Designing a minibinder for a DUF2288 protein

A proline in a short loop between two strands marks one edge of this site on a DUF2288 domain-containing protein from Burkholderiaceae. Beside it lies a patch of nonpolar side chains with charged residues around the rim.

The target sequence is: MDSPKSSKPAQAGQSPQNATPGASDVYIRLLGETAKIDWKDLESFFARGVLLYVAPGVDLVSVAEAVANDDKDTVSQWLSSGMVQRMQAEHATDFAARTPALWAVVVAPWVLVQERGIVV

The starting design, a 72-residue minibinder, is: SGLSAAEMFEKMVKILGELEEELKEEDEEFTDDDMMFLVAAFAAAGGKMSKEELKEYYRLRRKLRKKREAAQ

In silico complex, binder last:
């Protein structure tokens, strides 16, 4: 008599390498370098023209990974769709006035910036 | 135009050596990872980034790291 046992060990946490299908070592590292920051700390980089605006519906770290890997085709697709763009004066004016929650990651010479706190 | 690969490397070593010394006076936690970041930043800019610009990138990255640590 073969009892189908449904005792399940709770998962002990993250699996080693395949817990996030498609996540690369570069992605994981850049995720760990992404943090919340105030617009005032980004203003000088805006003045230098090195901020990239990332739309709220896009995975910021995926964009950072593509930039870091020099994936010109993928980056070009985001630029063409407007999901990624060079930060514009209207973005900067809006961020300075509203002081929203911004997240950033440095992929020199670029700094990628995304507003969060909009519905997940 | 201008510098050979060897000259670019020598320029990078001089700039990063000066920067390491200056940043260690400002921040006791300067690490090999920070040095690797600065190397990559200098190279990605084609060797055209000034020491002051490199400092600005380093300080922003450092601030992001501190904010992430404070949020954990």
């Amino acid at each position: 008599m073969d009892s189908p046992k449904s005792s399940k060990p709770a998962q002990a946490g993250q699996s080693p390498q395949n817990a996030t299908p498609g996540a690369s070592d570069v992605y994981i590292r850049l995720l760990g370098e992404t943090a919340k920051i105030d617009w005032k700390d980004l203003e000088s980089f805006f003045a230098r023209g090195v901020l990239l605006y990332v739309a709220p519906g896009v995975d910021l770290v995926s964009v950072a990974e593509a930039v870091a890997n020099d994936d010109k085709d993928t980056v070009s697709q985001w630029l063409s769709s407007g999901m990624v763009q060079r930060m514009q004066a209207e973005h900067a004016t809006d961020f300075a006035a509203r002081t929203p929650a911004l997240w950033a990651v440095v992929v020199a010479p670029w700094v990628l910036v995304q507003e969060r706190g909009i519905v997940v | 135009s201008g510098l050979s690969a060897a000259e670019m490397f020598e320029k990078m070593v001089k700039i990063l050596g000066e920067l390491e010394e200056e940043l260690k006076e400002e921040d006791e936690e300067f690490t090999d990872d920070d040095m690797m970041f600065l190397v990559a930043a200098f190279a990605a800019a084609g060797g055209k980034m000034s020491k002051e610009e490199l400092k600005e990138y380093y300080r922003l990255r450092r601030k992001l790291r501190k904010k992430r640590e404070a949020a954990q």

All structures and outcomes here are computed rather than measured, and each outcome comes from comparing how well the modelled interfaces score. Every variant is made from the running best, initially the starting design, and its edits carry forward only where stated. Edits are always to the binder.

What happens with L60V and R68F together? Both sit in the binder's third helix, where L60 rests against target L42, F45, V106 and V111. R68 touches target L31 and G32 and hydrogen-bonds to the backbone of L31 and T34.

Prediction: The variant ranks far worse and cannot be placed reliably on the target. Valine has less reach and phenylalanine cannot make arginine's hydrogen bonds, so either edit could be responsible.

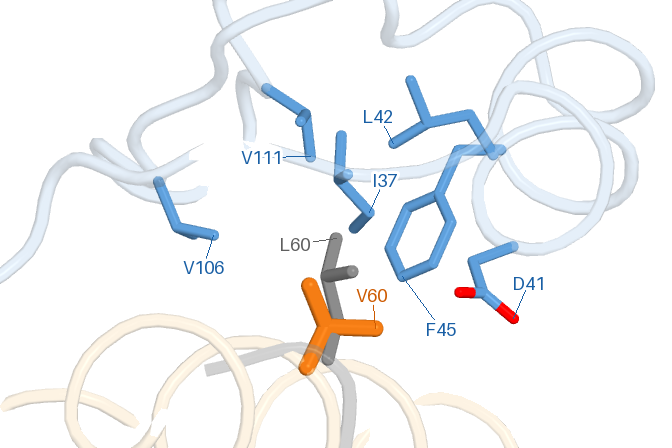
L60V is shown with the old side chain in gray, the new one in orange, and target residues including L42, F45, V106 and V111 in blue. Only one of the repeated predictions is pictured each time, with dashes for its possible hydrogen bonds; the description keeps to bonds found in a majority of the models.

How does Y57F fare? In the third helix, Y57 lies against target F45, A108 and P109 and hydrogen-bonds to the backbone of that proline.

Prediction: Modelled binding is essentially unchanged. Phenylalanine loses the hydrogen bond but keeps the packing and adds target V50, V106 and V111, which may compensate.

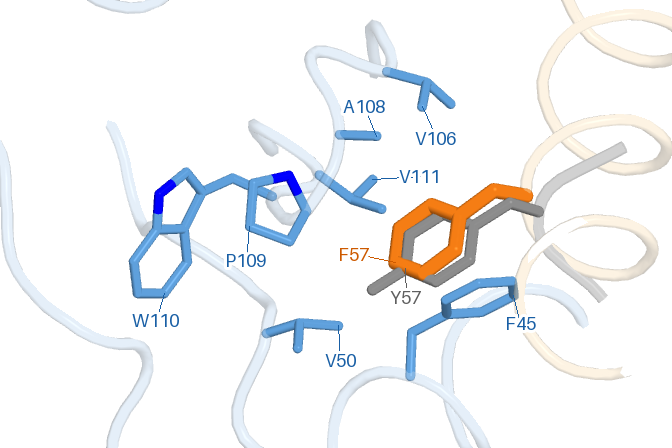
Y57F is shown among target F45, V50, V106, A108, P109 and V111.

What does R65K do? R65, also in the third helix, has no consistent contact with the target.

Prediction: This variant comes out ahead and becomes the running best. K65 settles against target E33. The shorter positive side chain may fit more easily beside that acidic residue, though the contact alone does not establish the reason.

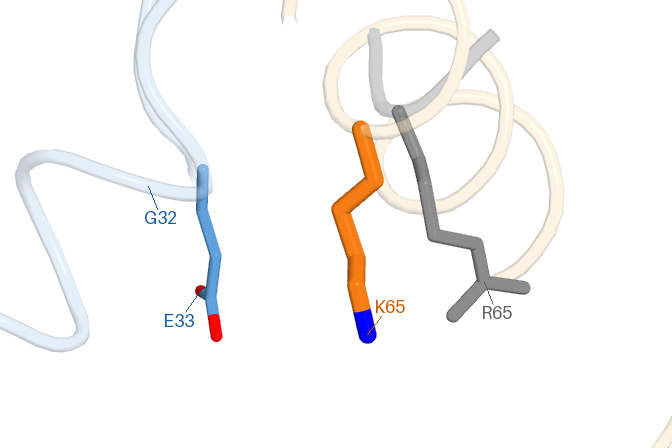
R65K appears beside target G32 and E33.

What follows from L64W? From the third helix, L64 nestles among target A35, I37, A104 and V105.

Prediction: Computed binding is greatly reduced, and no dependable arrangement of the complex emerges. Tryptophan is probably too bulky for this nonpolar pocket.

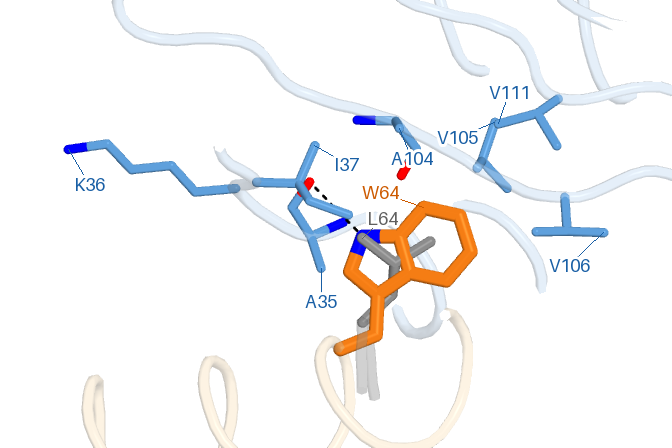
L64W is drawn with target A35, I37, A104 and V105.

How does F37M compare? In the binder's second helix, F37 touches target V106 and A108.

Prediction: It is inferior by the score. Methionine keeps only target V106, and several contacts shift elsewhere, with binder M49 leaving target P109 and binder A44 reaching it. A flat ring may cover this strand better than a flexible chain.

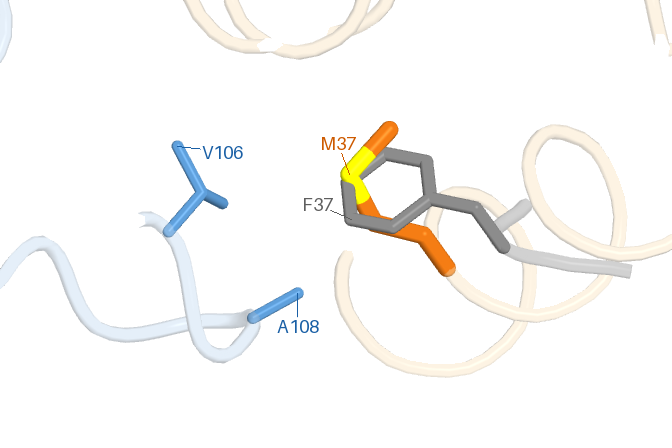
F37M appears next to target V106 and A108.

What comes of E56Q with L64R? In the third helix, E56 forms a salt bridge with target R48, while L64 occupies the pocket by target A35 and I37.

Prediction: The pair falls far behind, with no trustworthy placement on the target. Burying a charge among nonpolar residues is probably costly, and glutamine cannot form a salt bridge, but the two effects are not separated.

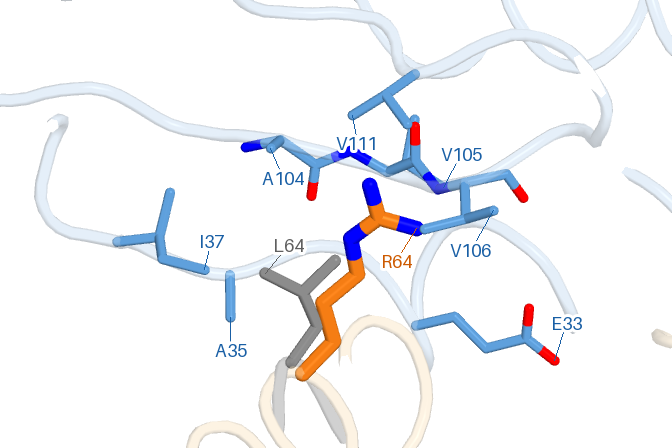
L64R is overlaid on the earlier design's pose, near target A35, I37, A104 and V105.

What if Y57F is paired with L64K? Y57 meets target F45, A108 and P109, and L64 meets target A35, I37, A104 and V105.

Prediction: The variant ranks far worse, and its position on the target is uncertain. Since Y57F alone makes little difference, the likely cause is lysine's charge in the nonpolar pocket.

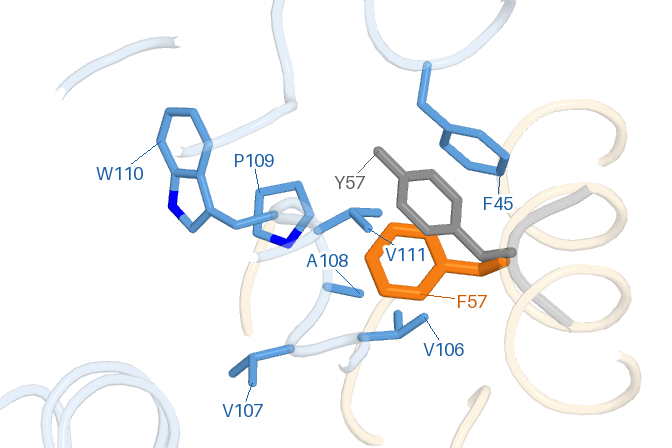
Y57F is laid onto the earlier design's pose, beside target F45, A108 and P109.

What is the effect of Y57E? The tyrosine ring spans target F45, A108 and P109.

Prediction: Expected binding is sharply reduced, and the model finds no convincing complex. Glutamate probably fails to replace the ring's packing while bringing a charge to a nonpolar surface.

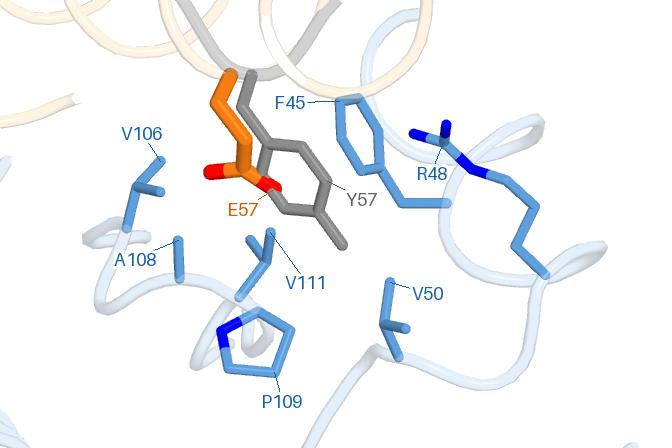
Y57E is superimposed on the earlier design's pose, with target F45, R48, A108 and P109.

How do K63D and R68K fare together? In the third helix, K63 touches target I37 and forms a salt bridge with target D41, while R68 bonds to the backbone of target L31 and T34.

Prediction: The variant ranks about level with the running best. D63 has no lasting contact, and K68 keeps the bond to target L31 and the contact with G32. The lost interactions may be worth little at the rim, where water competes for polar groups.

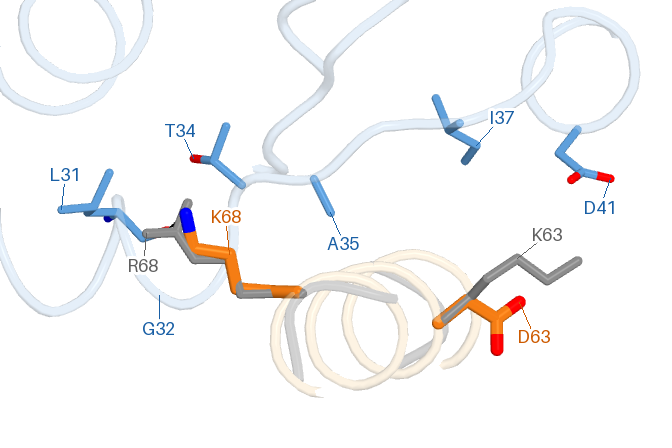
R68K and K63D are shown with target L31, G32, T34, I37 and D41.

What does L64A do? The leucine reaches target A35, I37, A104 and V105.

Prediction: It comes out far behind, without a reliable bound position. Alanine is nonpolar but presumably too small to fill the pocket.

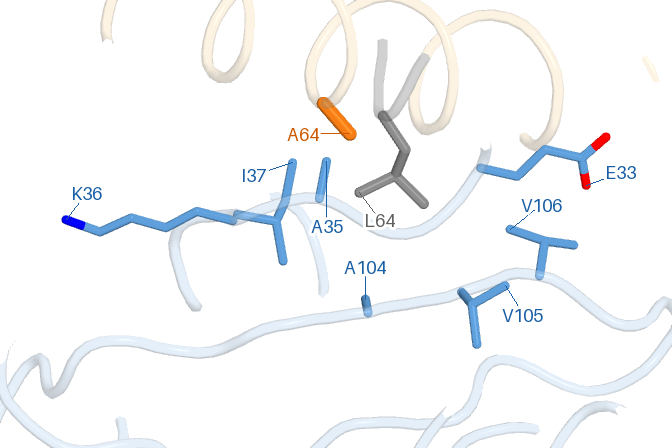
L64A is drawn among target A35, I37, A104 and V105.

What happens with M49L? M49 lies in the loop before the binder's third helix and touches target P109.

Prediction: Computed binding is about the same. Leucine makes no regular contact, while binder E53 gains a salt bridge with target R48. The methionine's contact seems dispensable.

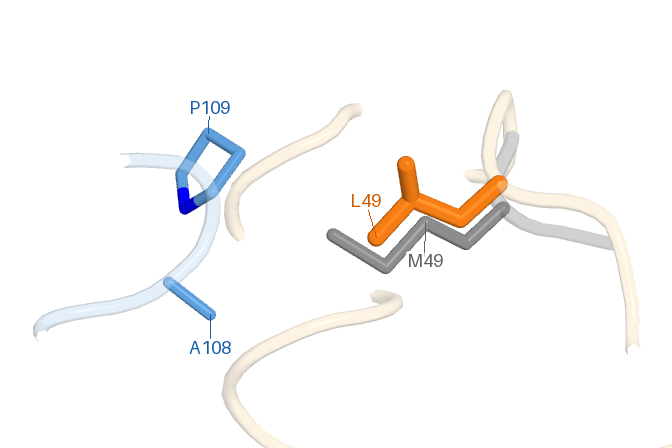
M49L appears with target A108 and P109.

How does A41I compare? In the binder's second helix, A41 only grazes target A108.

Prediction: The variant is far inferior by the score. Isoleucine presses on target A108, but binder Y57 loses that residue, L64 loses target V105, and M49 loses target P109. The added bulk may wedge the binder out of its seat.

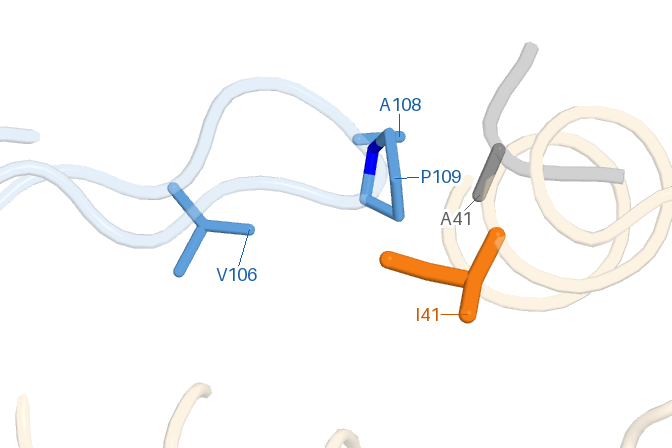
A41I is shown near target V106, A108 and P109.

What results from Y57M with L64N? Y57 covers target F45, A108 and P109, and L64 sits between target I37 and A104.

Prediction: Modelled binding drops steeply, leaving no credible docking. The ring is gone and a polar amide replaces the pocket's leucine, and either change may be enough.

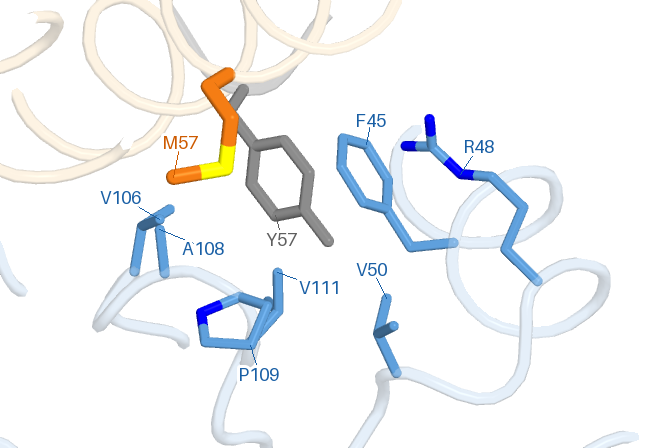
Y57M is overlaid on the earlier design's pose, by target F45, A108 and P109.

What about L60F with K67Q? L60 contacts target L42, F45, V106 and V111, while K67, further along the third helix, brushes target A35, K36 and I37.

Prediction: Together they rank far worse. F60 keeps the leucine's partners and adds target I37 and D41, Q67 hydrogen-bonds to the backbone of target K36, and binder R68 loses its packing against target L31. These contacts do not explain so large a drop, though crowding by the ring is possible.

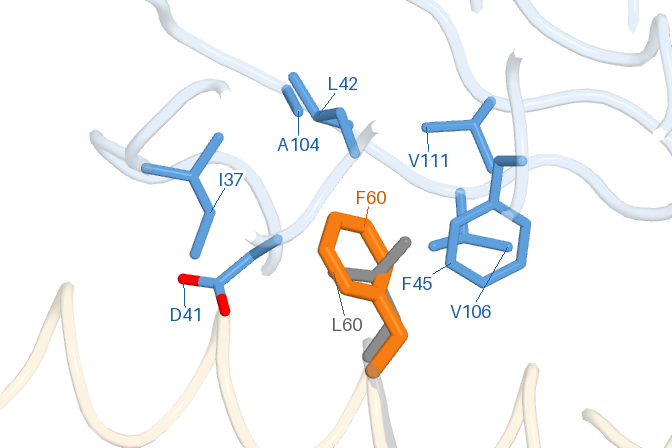
L60F is drawn with target I37, D41, L42, F45, V106 and V111.

How do Y57V and K63Y perform? Y57 lies on target F45, A108 and P109, and K63 touches target I37 and pairs with target D41.

Prediction: The variant ends up far behind. V57 only skims target F45 and V106, Y63 trades the salt bridge for a hydrogen bond, and binder L60 loses target L42. Losing the ring at 57 is the likelier cause, since position 63 tolerates an earlier substitution.

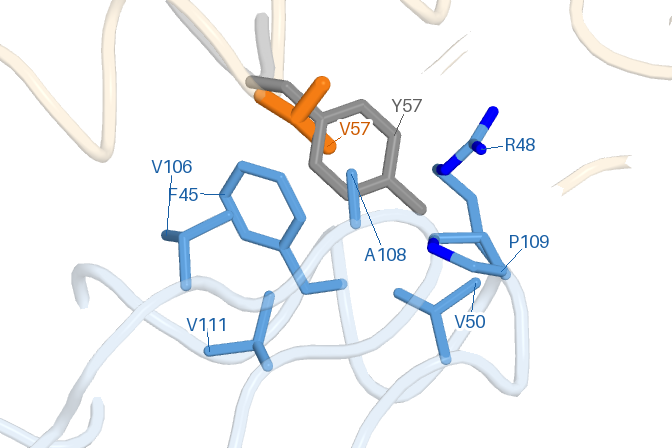
Y57V appears among target F45, V106, A108 and P109.

What do E53L and K65R do together? In the third helix, E53 has only a faint contact with target R48, and K65 rests on target E33.

Prediction: Expected binding is reduced. L53 leans on target R48, and R65 still touches target E33. Reversing the earlier R65K gain could account for the loss, and E53L may contribute. Simply touching target E33 appears not to explain lysine's advantage.

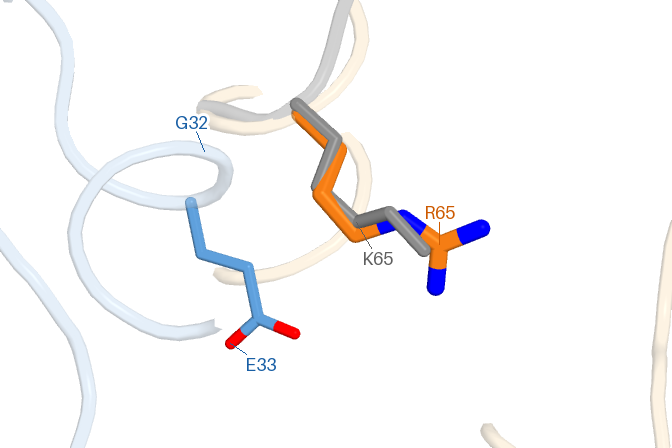
K65R is shown beside target G32 and E33.

What is the effect of L64M? The leucine is surrounded by target A35, I37, A104 and V105.

Prediction: It ranks worse, though less severely than the other variants at this position. Methionine stays in the pocket, exchanging target V105 for V106, while binder K65 loses target E33. Similar size and nonpolar character probably preserve the docking, with leucine's branched shape fitting better.

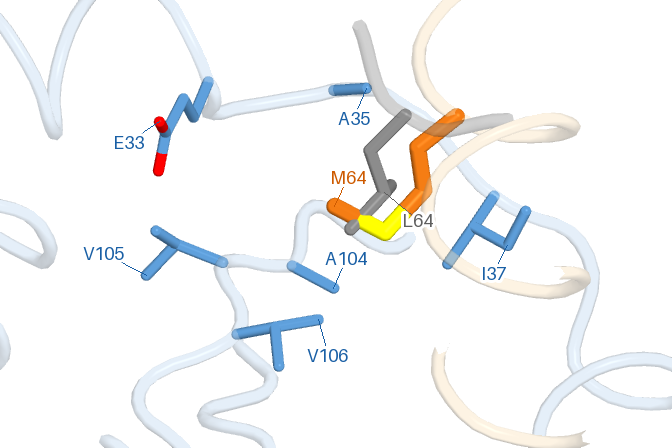
L64M is drawn with target A35, I37, A104, V105 and V106.

What comes of E56K with R68K? E56 pairs with target R48, and R68 hydrogen-bonds to the backbone of target L31 and T34.

Prediction: This variant is inferior by the score. K56 puts a positive charge near target R48, and K68 bonds to target L31 but no longer to T34. Repulsion at 56 is the likelier cause, because R68K also occurs in a variant that ranks level.

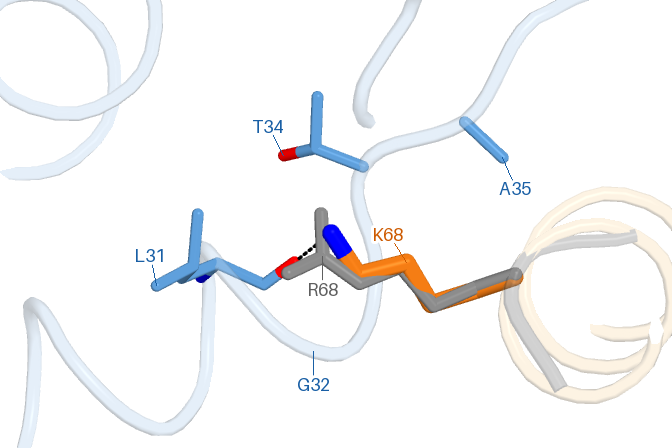
R68K appears with target L31, G32, T34 and A35.

What happens with A41G and A44R? Both alanines are in the binder's second helix, where A41 lightly touches target A108, and A44 just reaches target A108 and P109.

Prediction: Modelled binding is improved, and the variant becomes the running best. R44 lies along target V107 and P109 and hydrogen-bonds to the backbone of A108, while G41 makes only slight contact. Binder A45 takes over from M49 against target P109. Arginine's reach may secure the loop while glycine leaves it room, but neither edit is tested alone.

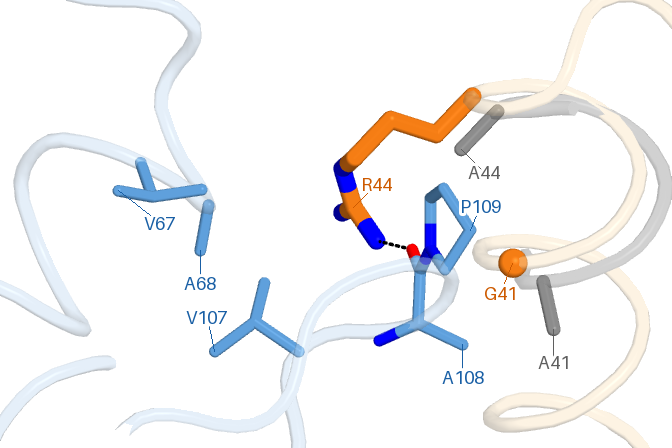
A44R and A41G are shown with target V67, A68, V107, A108 and P109.

The best design overall carries A41G, A44R and R65K. It ranks far better than the starting design, and its interface is predicted with confidence.

Its sequence is: SGLSAAEMFEKMVKILGELEEELKEEDEEFTDDDMMFLVAGFARAGGKMSKEELKEYYRLRRKLKKKREAAQ

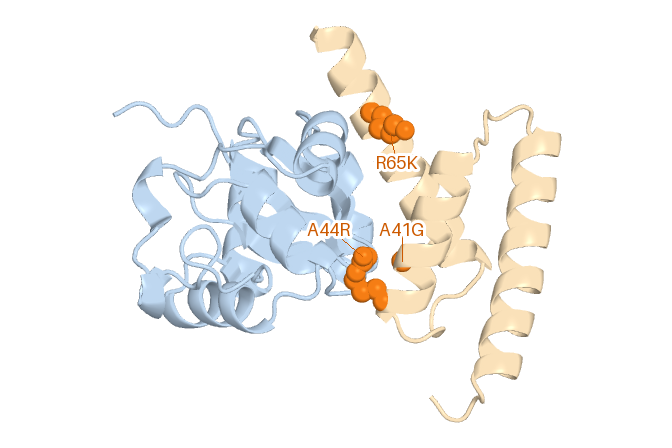
The whole final complex is shown with the target in pale blue, the binder in pale orange, and the side chains that differ from the start as orange spheres.

What does this target want from a binder? The predictions favor a helix that lays binder positions 57, 60 and 64 across the nonpolar patch. Position 64 prefers leucine: methionine costs something, and variants with a much larger, much smaller, polar or charged residue there fall far behind. Position 57 favors an aromatic ring, with the hydroxyl optional. Leucine is the best-supported choice at 60, although its replacements are tested only alongside other edits.

On the binder's second helix, the predictions favor phenylalanine at 37 and a very small residue at 41, paired with an arginine at 44 that reaches the target's proline loop. Around the rim they favor glutamate at 56, opposite target R48, and lysine at 65, beside target E33, while binder positions 49, 63 and 68 appear more forgiving. The changes to avoid, as modelled, are charge in the nonpolar patch, loss of the ring at 57, bulk at 41 and, probably, a positive side chain facing target R48. Added contacts alone do not guarantee better predicted binding.